# Variants of a minibinder against a ribosomal-protein-alanine N-acetyltransferase

The starting design is a 90-residue minibinder that lays its strands across a mostly helical surface of its target, a ribosomal-protein-alanine N-acetyltransferase from Planctomycetota. All structures and outcomes here are computed predictions, not experimental measurements.

Target: MSAFSSKKTNYLKRFRMEVDLRNAALPVPKLPEGYTFQPWHPATLPDHAFAKFESFQAEMDSQIFPALRSFIGCRELMQSIVSHPGFIPEATWLIQHEGNDFHSATSCATIQGLSASLSVGAIQNIGVIPDYRGFGLGRALLLKNLHGFRACGFVRVYLDVSANNTAAISLYRSIGFQHIKTSYREVLTEPPATE

Starting binder: FYAALFLRYYDKEENVLYTFYFYDGVLGLNYYDYNNPKDWSDTILDPKEIELDSAKITKLKGDYYKVEVKFKTKGKDFDVSDPPRFPKRR

Here is the predicted structure of the unmutated complex.
């Protein structure tokens, strides 16, 4: 029995989606002027944590993954990801927006990849900071990740996404992801991590 | 309004990149040794264990700023007083 999603206070409906990389036509990722990809480098760990925290502040996932509620939680999560034996640097990317005379460069989007098996990759988190949404950064980041997974020999990649995130689901379908599994996650009853 | 401060300092003699960061009440130091890449670290600093020697912002030519921070923690001295990483205003 599905929890009727109108309440959403107790459970969040989630989809697992997968893409088959063996025959996928993966377009070359393109970034708008002023944006660059940054490959994984240990010095970018706090940049990834920053982009992760800023991306998920108002998102439903912070209601089920307490680490997303604070910068320190996101930093600890990022540390855990990069220390994982299955960490895939080639599938882990940051997007930075160049600075100007008034602002430093901003780390505005992040994605991380782990191996789930010898042939299956998993996207841990993909996030774009709200002020930087609407410029195609999420698509570009996802394509960069998938090119990285395929170059490493992975043949399938999966992710989990909230069913109510229709914009993200549409993006994933447009790249070739297909819905595989539905699950439900309980909304956290504990107080959110606050500063 | 939260502002993130990321100060990166490359020590050419040691071939090491330091990143000092402060955001959301978290103070951290990232260390990456290009001569020994597997021994990098990212450490959360306890503000009570920091002995601040100096912290200042100096306006340079044009619209560039120099940020200088000198401090000690856990018996190790840090000097992140390299030229600012902010681009020249044009």
């Amino acid at each position: 029995m599905s929890a009727f999603s109108s309440k959403k206070t107790n459970y969040l409906k989630r989809f697992r989606m997968e893409v088959d990389l063996r025959n996928a036509a993966l377009p070359v990722p393109k970034l708008p002027e002023g944006y660059t990809f940054q490959p994984w480098h240990p010095a970018t760990l706090p940049d990834h944590a920053f982009a992760k925290f800023e991306s998920f502040q108002a998102e439903m996932d912070s209601q089920i993954f307490p680490a997303l509620r604070s910068f320190i939680g996101c930093r600890e999560l990022m540390q855990s990801i990069v220390s994982h034996p299955g960490f895939i640097p080639e599938a882990t990317w940051l997007i930075q927006h160049e600075g100007n005379d008034f602002h430093s460069a901003t780390s505005c989007a992040t994605i991380q990849g782990l191996s789930a098996s010898l042939s299956v990759g998993a996207i841990q988190n993909i996030g774009v900071i709200p002020d930087y949404r609407g410029f195609g950064l999420g698509r570009a980041l996802l394509l960069k990740n998938l090119h990285g997974f395929r170059a490493c020999g992975f043949v399938r990649v999966y992710l989990d996404v909230s069913a109510n995130n229709t914009a993200a689901i549409s993006l994933y379908r447009s790249i070739g992801f297909q819905h595989i599994k539905t699950s439900y996650r309980e909304v956290l009853t504990e107080p959110p991590a606050t500063e | 309004f939260y502002a993130a401060l990321f100060l990166r300092y490359y020590d050419k003699e040691e071939n090491v990149l330091y990143t000092f960061y402060f955001y959301d009440g978290v103070l951290g130091l990232n260390y990456y040794d290009y001569n020994n890449p597997k021994d990098w670290s990212d450490t959360i600093l306890d503000p009570k264990e920091i002995e601040l020697d100096s912290a200042k912002i100096t306006k340079l030519k044009g619209d560039y700023y120099k940020v200088e921070v000198k401090f000690k923690t856990k018996g190790k001295d840090f000097d992140v007083s390299d030229p600012p990483r902010f681009p020249k205003r044009r």

The binder's Tyr21, Tyr23, Asp24 and Val26 gather around target Phe71. Two salt bridges flank this cluster, joining binder Arg8 to target Asp47 and binder Asp42 to target Arg75. Each round makes one edit to the baseline, the best design so far.

## Round 1: F86K

Binder Phe86 sits in a loop and makes no lasting contact with the target. As a variant of the baseline, F86K is predicted to be a stronger binder, and it is carried forward.

Lys86 finds no steady partner either, although the backbone of binder Asp42 gains a hydrogen bond to target Gln79. Lysine may suit a loop near solvent, but the contacts offer no direct explanation.

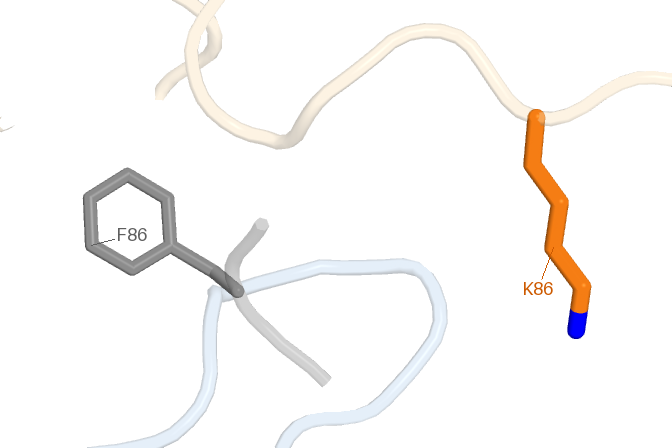
F86K, with the old binder laid onto the new pose, the old side chain gray, the new one orange and no target residue (otherwise blue) near enough to draw. Dashes in these pictures mark polar contacts in a single prediction; a bond that most other predictions lack is treated as absent in the text.

## Round 2: Y32H

Tyr32, on the binder's third strand, rests against target His41 and Pro42. There is reason to expect that Y32H makes binding weaker, so tyrosine stays.

Histidine keeps both neighbours, and binder Tyr34 now reaches target His41. The smaller, more polar ring probably covers this patch less well.

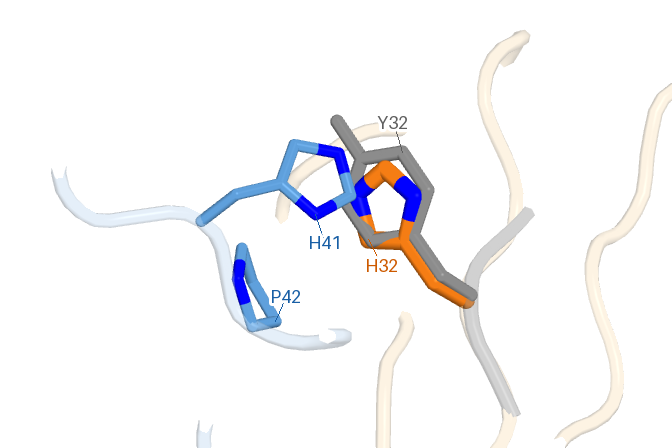
Y32H beside target His41 and Pro42.

## Round 3: D24I

Asp24, in a binder loop, touches target Phe53 and Phe71 and hydrogen-bonds to the latter's backbone. If D24I goes ahead, the baseline is predicted to be the better binder by far. The edit is dropped.

The variant cannot be placed reliably on the target, so its contacts are unknown. Isoleucine might seem suited to aromatic neighbours, but its side chain cannot make that hydrogen bond and may distort the loop.

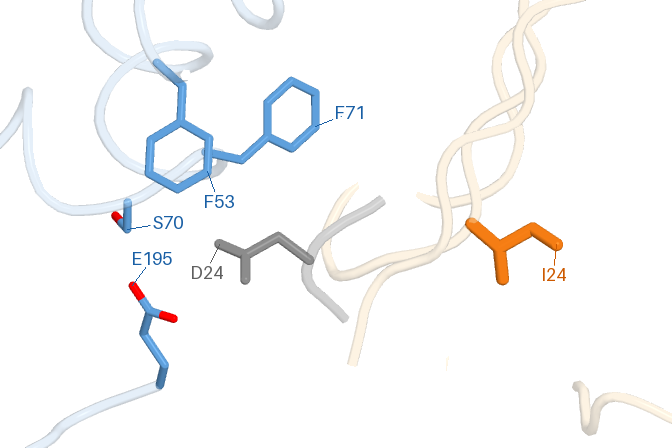
D24I laid onto the earlier design's pose, with target Phe53, Ser70, Phe71 and Glu195.

## Round 4: Y21F

Tyr21, on the binder's second strand, lies against target Pro46 and Phe71 and, in this baseline, hydrogen-bonds to Arg75. The Y21F variant is modelled as a weaker binder and is set aside.

Phenylalanine touches all three residues but makes no hydrogen bond, which suggests that the hydroxyl matters.

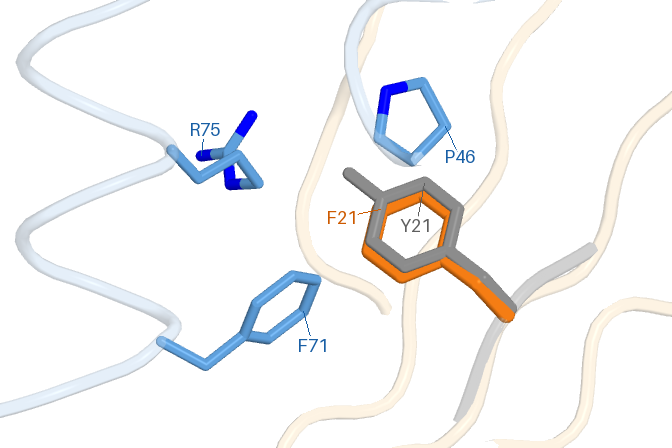
Y21F among target Pro46, Phe71 and Arg75.

## Round 5: P83K

Pro83, in a binder loop, leans on target His103. There is reason to expect that P83K strengthens binding, and it joins the baseline.

Lys83 runs along target Asp101, Phe102 and His103, hydrogen-bonds to the Asp101 backbone and pairs its main chain with that of Ser104. Binder Asp42 loses its bond to target Gln79. Replacing proline frees a backbone amide and adds a long, positive side chain near an acidic residue, and both plausibly help.

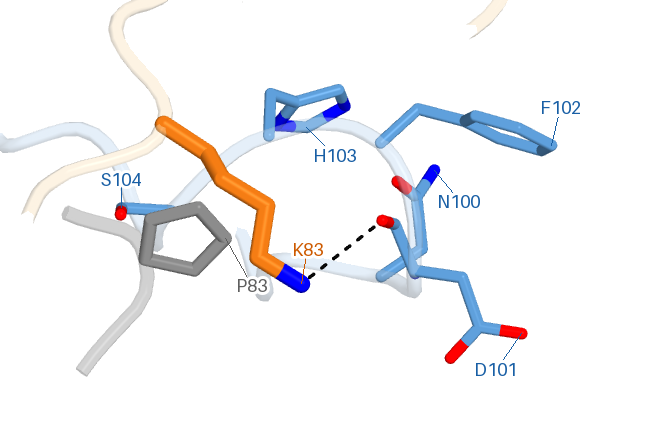
P83K along the target loop from Asn100 to Ser104.

## Round 6: D42H

Asp42, on the binder's fourth strand, touches target Leu45 and holds Arg75 through a salt bridge and a backbone hydrogen bond. If D42H is made, the baseline is expected to remain much the better binder, so aspartate stays.

Histidine still meets Leu45 and hydrogen-bonds to target Arg75 and Gln79. Those bonds apparently cannot replace the charge pair.

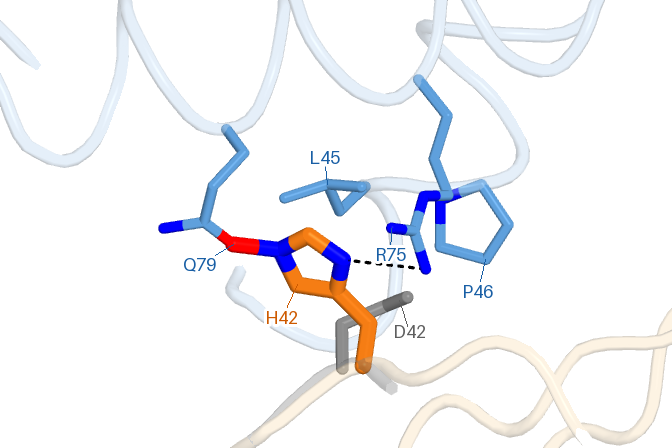
D42H with target Leu45, Pro46, Arg75 and Gln79.

## Round 7: V26M

Val26, on the binder's third strand, contacts target Phe71 and Ile72. As a variant of the baseline, V26M is predicted to bind about equally well, and it is not adopted.

Methionine keeps both contacts and extends to target Arg75. Valine seems already to supply the useful hydrophobic surface.

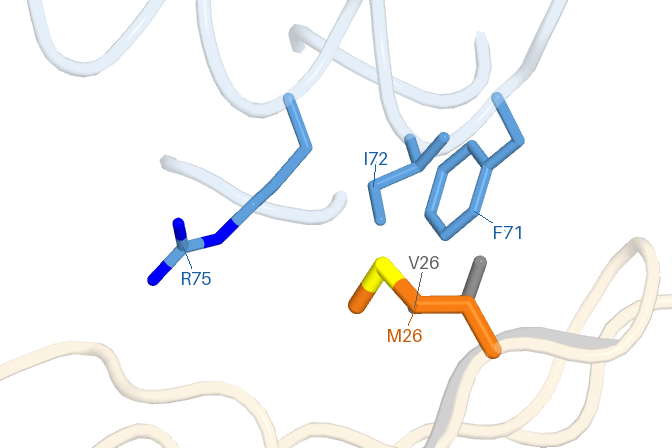
V26M beside target Phe71, Ile72 and Arg75.

## Round 8: K83Q

Binder Lys83 follows the target loop from Asp101 to Ser104. K83Q can be expected to weaken binding, and lysine is retained.

Glutamine preserves the hydrogen bonds but no longer lies against Asp101. Losing that contact, and a positive charge near the carboxylate, is the likely cost.

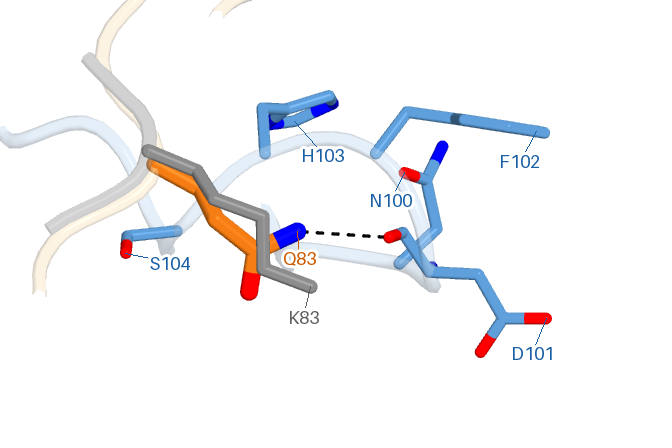
K83Q beside target residues Asn100 to Ser104.

## Round 9: L60V

Leu60, on the binder's fifth strand, meets target Phe102. If L60V goes ahead, the baseline is predicted to bind far better than the variant, so leucine stays.

Valine has no lasting target contact. Binder Tyr64 also loses Phe102, and binder Lys83 loses its main-chain pairing with target Ser104. Leucine's reach may therefore steady this whole patch.

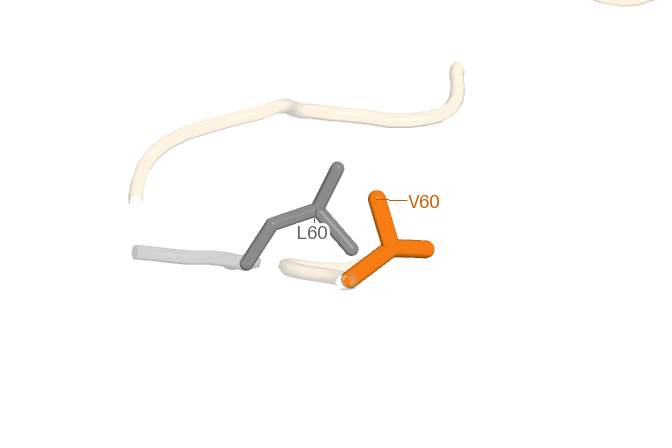
L60V, with the old binder laid onto the new pose and no target residue near enough to draw.

## Round 10: T43K

Thr43, on the binder's fourth strand, only grazes target Arg75. The T43K variant is computed to be a weaker binder and is left out.

Lysine likewise just brushes Arg75. Binder Lys88 gains a salt bridge to target Glu54, while binder Lys83 loses its bond to the backbone of target Asp101. Charge repulsion or the loss of a good strand former could contribute, but the contacts do not settle it.

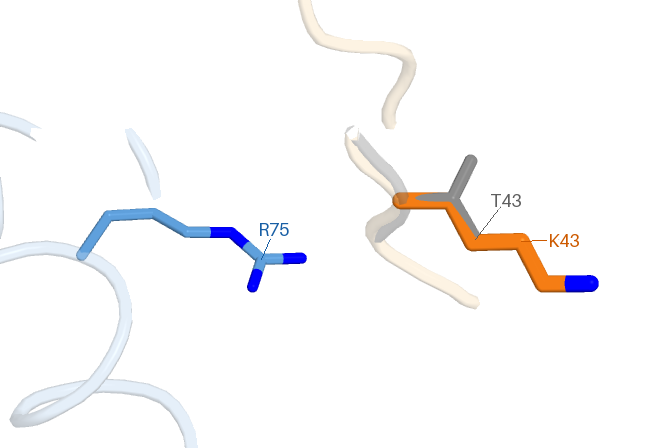
T43K near target Arg75.

## Round 11: Y21V

Binder Tyr21 sets its ring against target Pro46 and Phe71 while hydrogen-bonding to Arg75. There is reason to expect that Y21V makes binding much weaker, and it is discarded.

Valine still touches Pro46 and Phe71 but loses the hydrogen bond. Binder Val26 and Leu60 lose target Phe71 and Phe102 respectively, and binder Asp42 loses its backbone bond to Arg75. Given the milder setback with phenylalanine, both ring and hydroxyl appear to count.

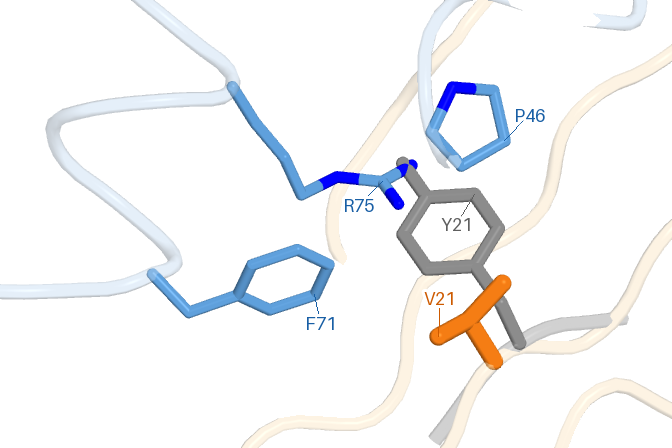
Y21V among target Pro46, Phe71 and Arg75.

## Round 12: P87R

Pro87, in the loop near the binder's C-terminus, has no steady partner on the target. If P87R goes ahead, the baseline is predicted to be outperformed, so the edit is kept.

Arg87 forms a salt bridge with target Glu54, the likeliest source of the gain. Binder Asn30 and Lys83 add contacts with target Pro46 and Ser104 respectively, while binder Tyr64 leaves target Phe102.

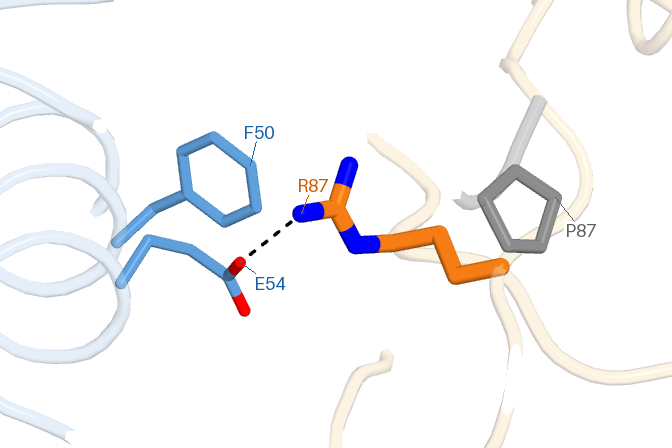
P87R with target Phe50 and Glu54.

## Round 13: N30D

Asn30, on the binder's third strand, hydrogen-bonds to the backbone of target Pro42 and touches Ala43 and Pro46. As a variant of the baseline, N30D is predicted to be a far weaker binder, and asparagine stays.

Aspartate gains a salt bridge to target Arg75 but cannot donate a hydrogen bond to the Pro42 carbonyl. Binder Tyr21 and Val26 lose target Pro46 and Phe71 respectively. The new charge pair apparently does not repay the lost donor and disturbed packing.

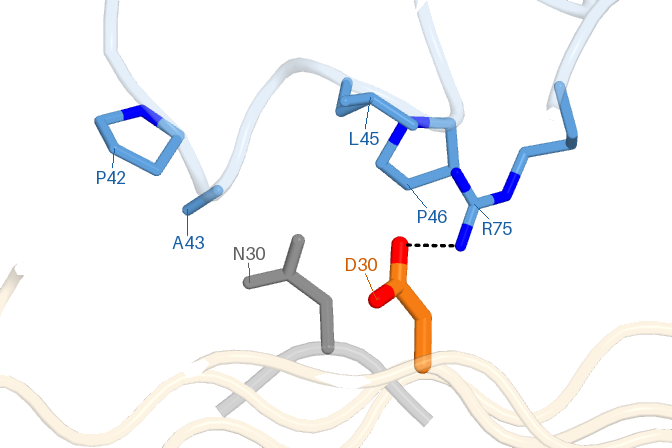
N30D with target Pro42, Ala43, Leu45, Pro46 and Arg75.

## Round 14: W40F

Trp40, in a binder loop, covers target Pro42, Leu45 and Val82. W40F is expected to make binding neither appreciably stronger nor weaker, and the baseline stands.

Phenylalanine keeps only Pro42, suggesting that tryptophan's other contacts add little.

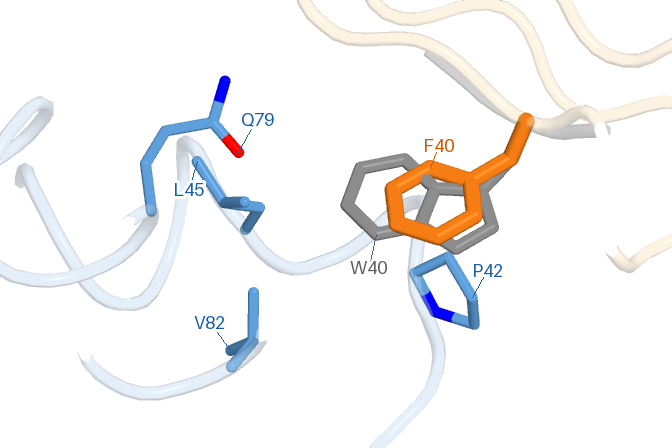
W40F with target Pro42, Leu45, Gln79 and Val82.

## Round 15: K83P

Binder Lys83 now lies along target Asp101 to Ser104, hydrogen-bonding to the Asn100 backbone and pairing with Ser104. If K83P is made, the baseline is predicted to remain the better binder, so lysine stays.

Proline merely skims the loop and makes none of those bonds. A new salt bridge from binder Lys86 to target Asp101 seems insufficient to compensate.

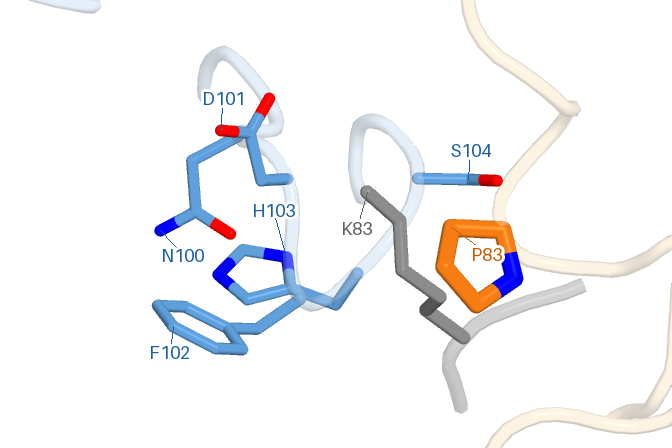
K83P beside target residues Asn100 to Ser104.

## The design with P83K/F86K/P87R

The best design overall carries P83K/F86K/P87R. It is predicted to bind far better than the start, and its interface is modelled with confidence.

Final binder: FYAALFLRYYDKEENVLYTFYFYDGVLGLNYYDYNNPKDWSDTILDPKEIELDSAKITKLKGDYYKVEVKFKTKGKDFDVSDKPRKRKRR

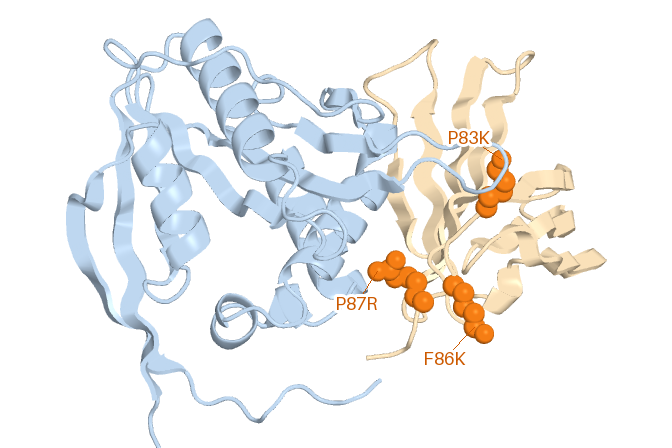
The final complex, with the target pale blue, the binder pale orange and the side chains of P83K/F86K/P87R as orange spheres.

## What this target wants from a binder

On the target's helices, the predictions favor hydrophobic cover around Phe71, secured by specific polar contacts. The binder does best with Tyr21 for its ring and hydroxyl, Asp24 against the backbone of target Phe71, Asn30 as a donor to target Pro42, and Asp42 opposite target Arg75. Tyrosine is preferred to histidine at binder position 32, while position 26 tolerates methionine and position 40 phenylalanine.

At the target's Asn100 to Ser104 loop, they favor binder Leu60 reaching Phe102, and Lys83 offering both positive charge and a backbone free to pair. They also favor binder Arg87 opposite target Glu54 and, for less clear reasons, Lys86.

The binder edits to avoid most are shortening positions 21 or 60 to valine, placing isoleucine at 24, making 30 acidic and removing the charge at 42. Added positive charge is not favored everywhere, as lysine at 43 shows, and a new salt bridge may not be worth an existing hydrogen bond to the target's backbone.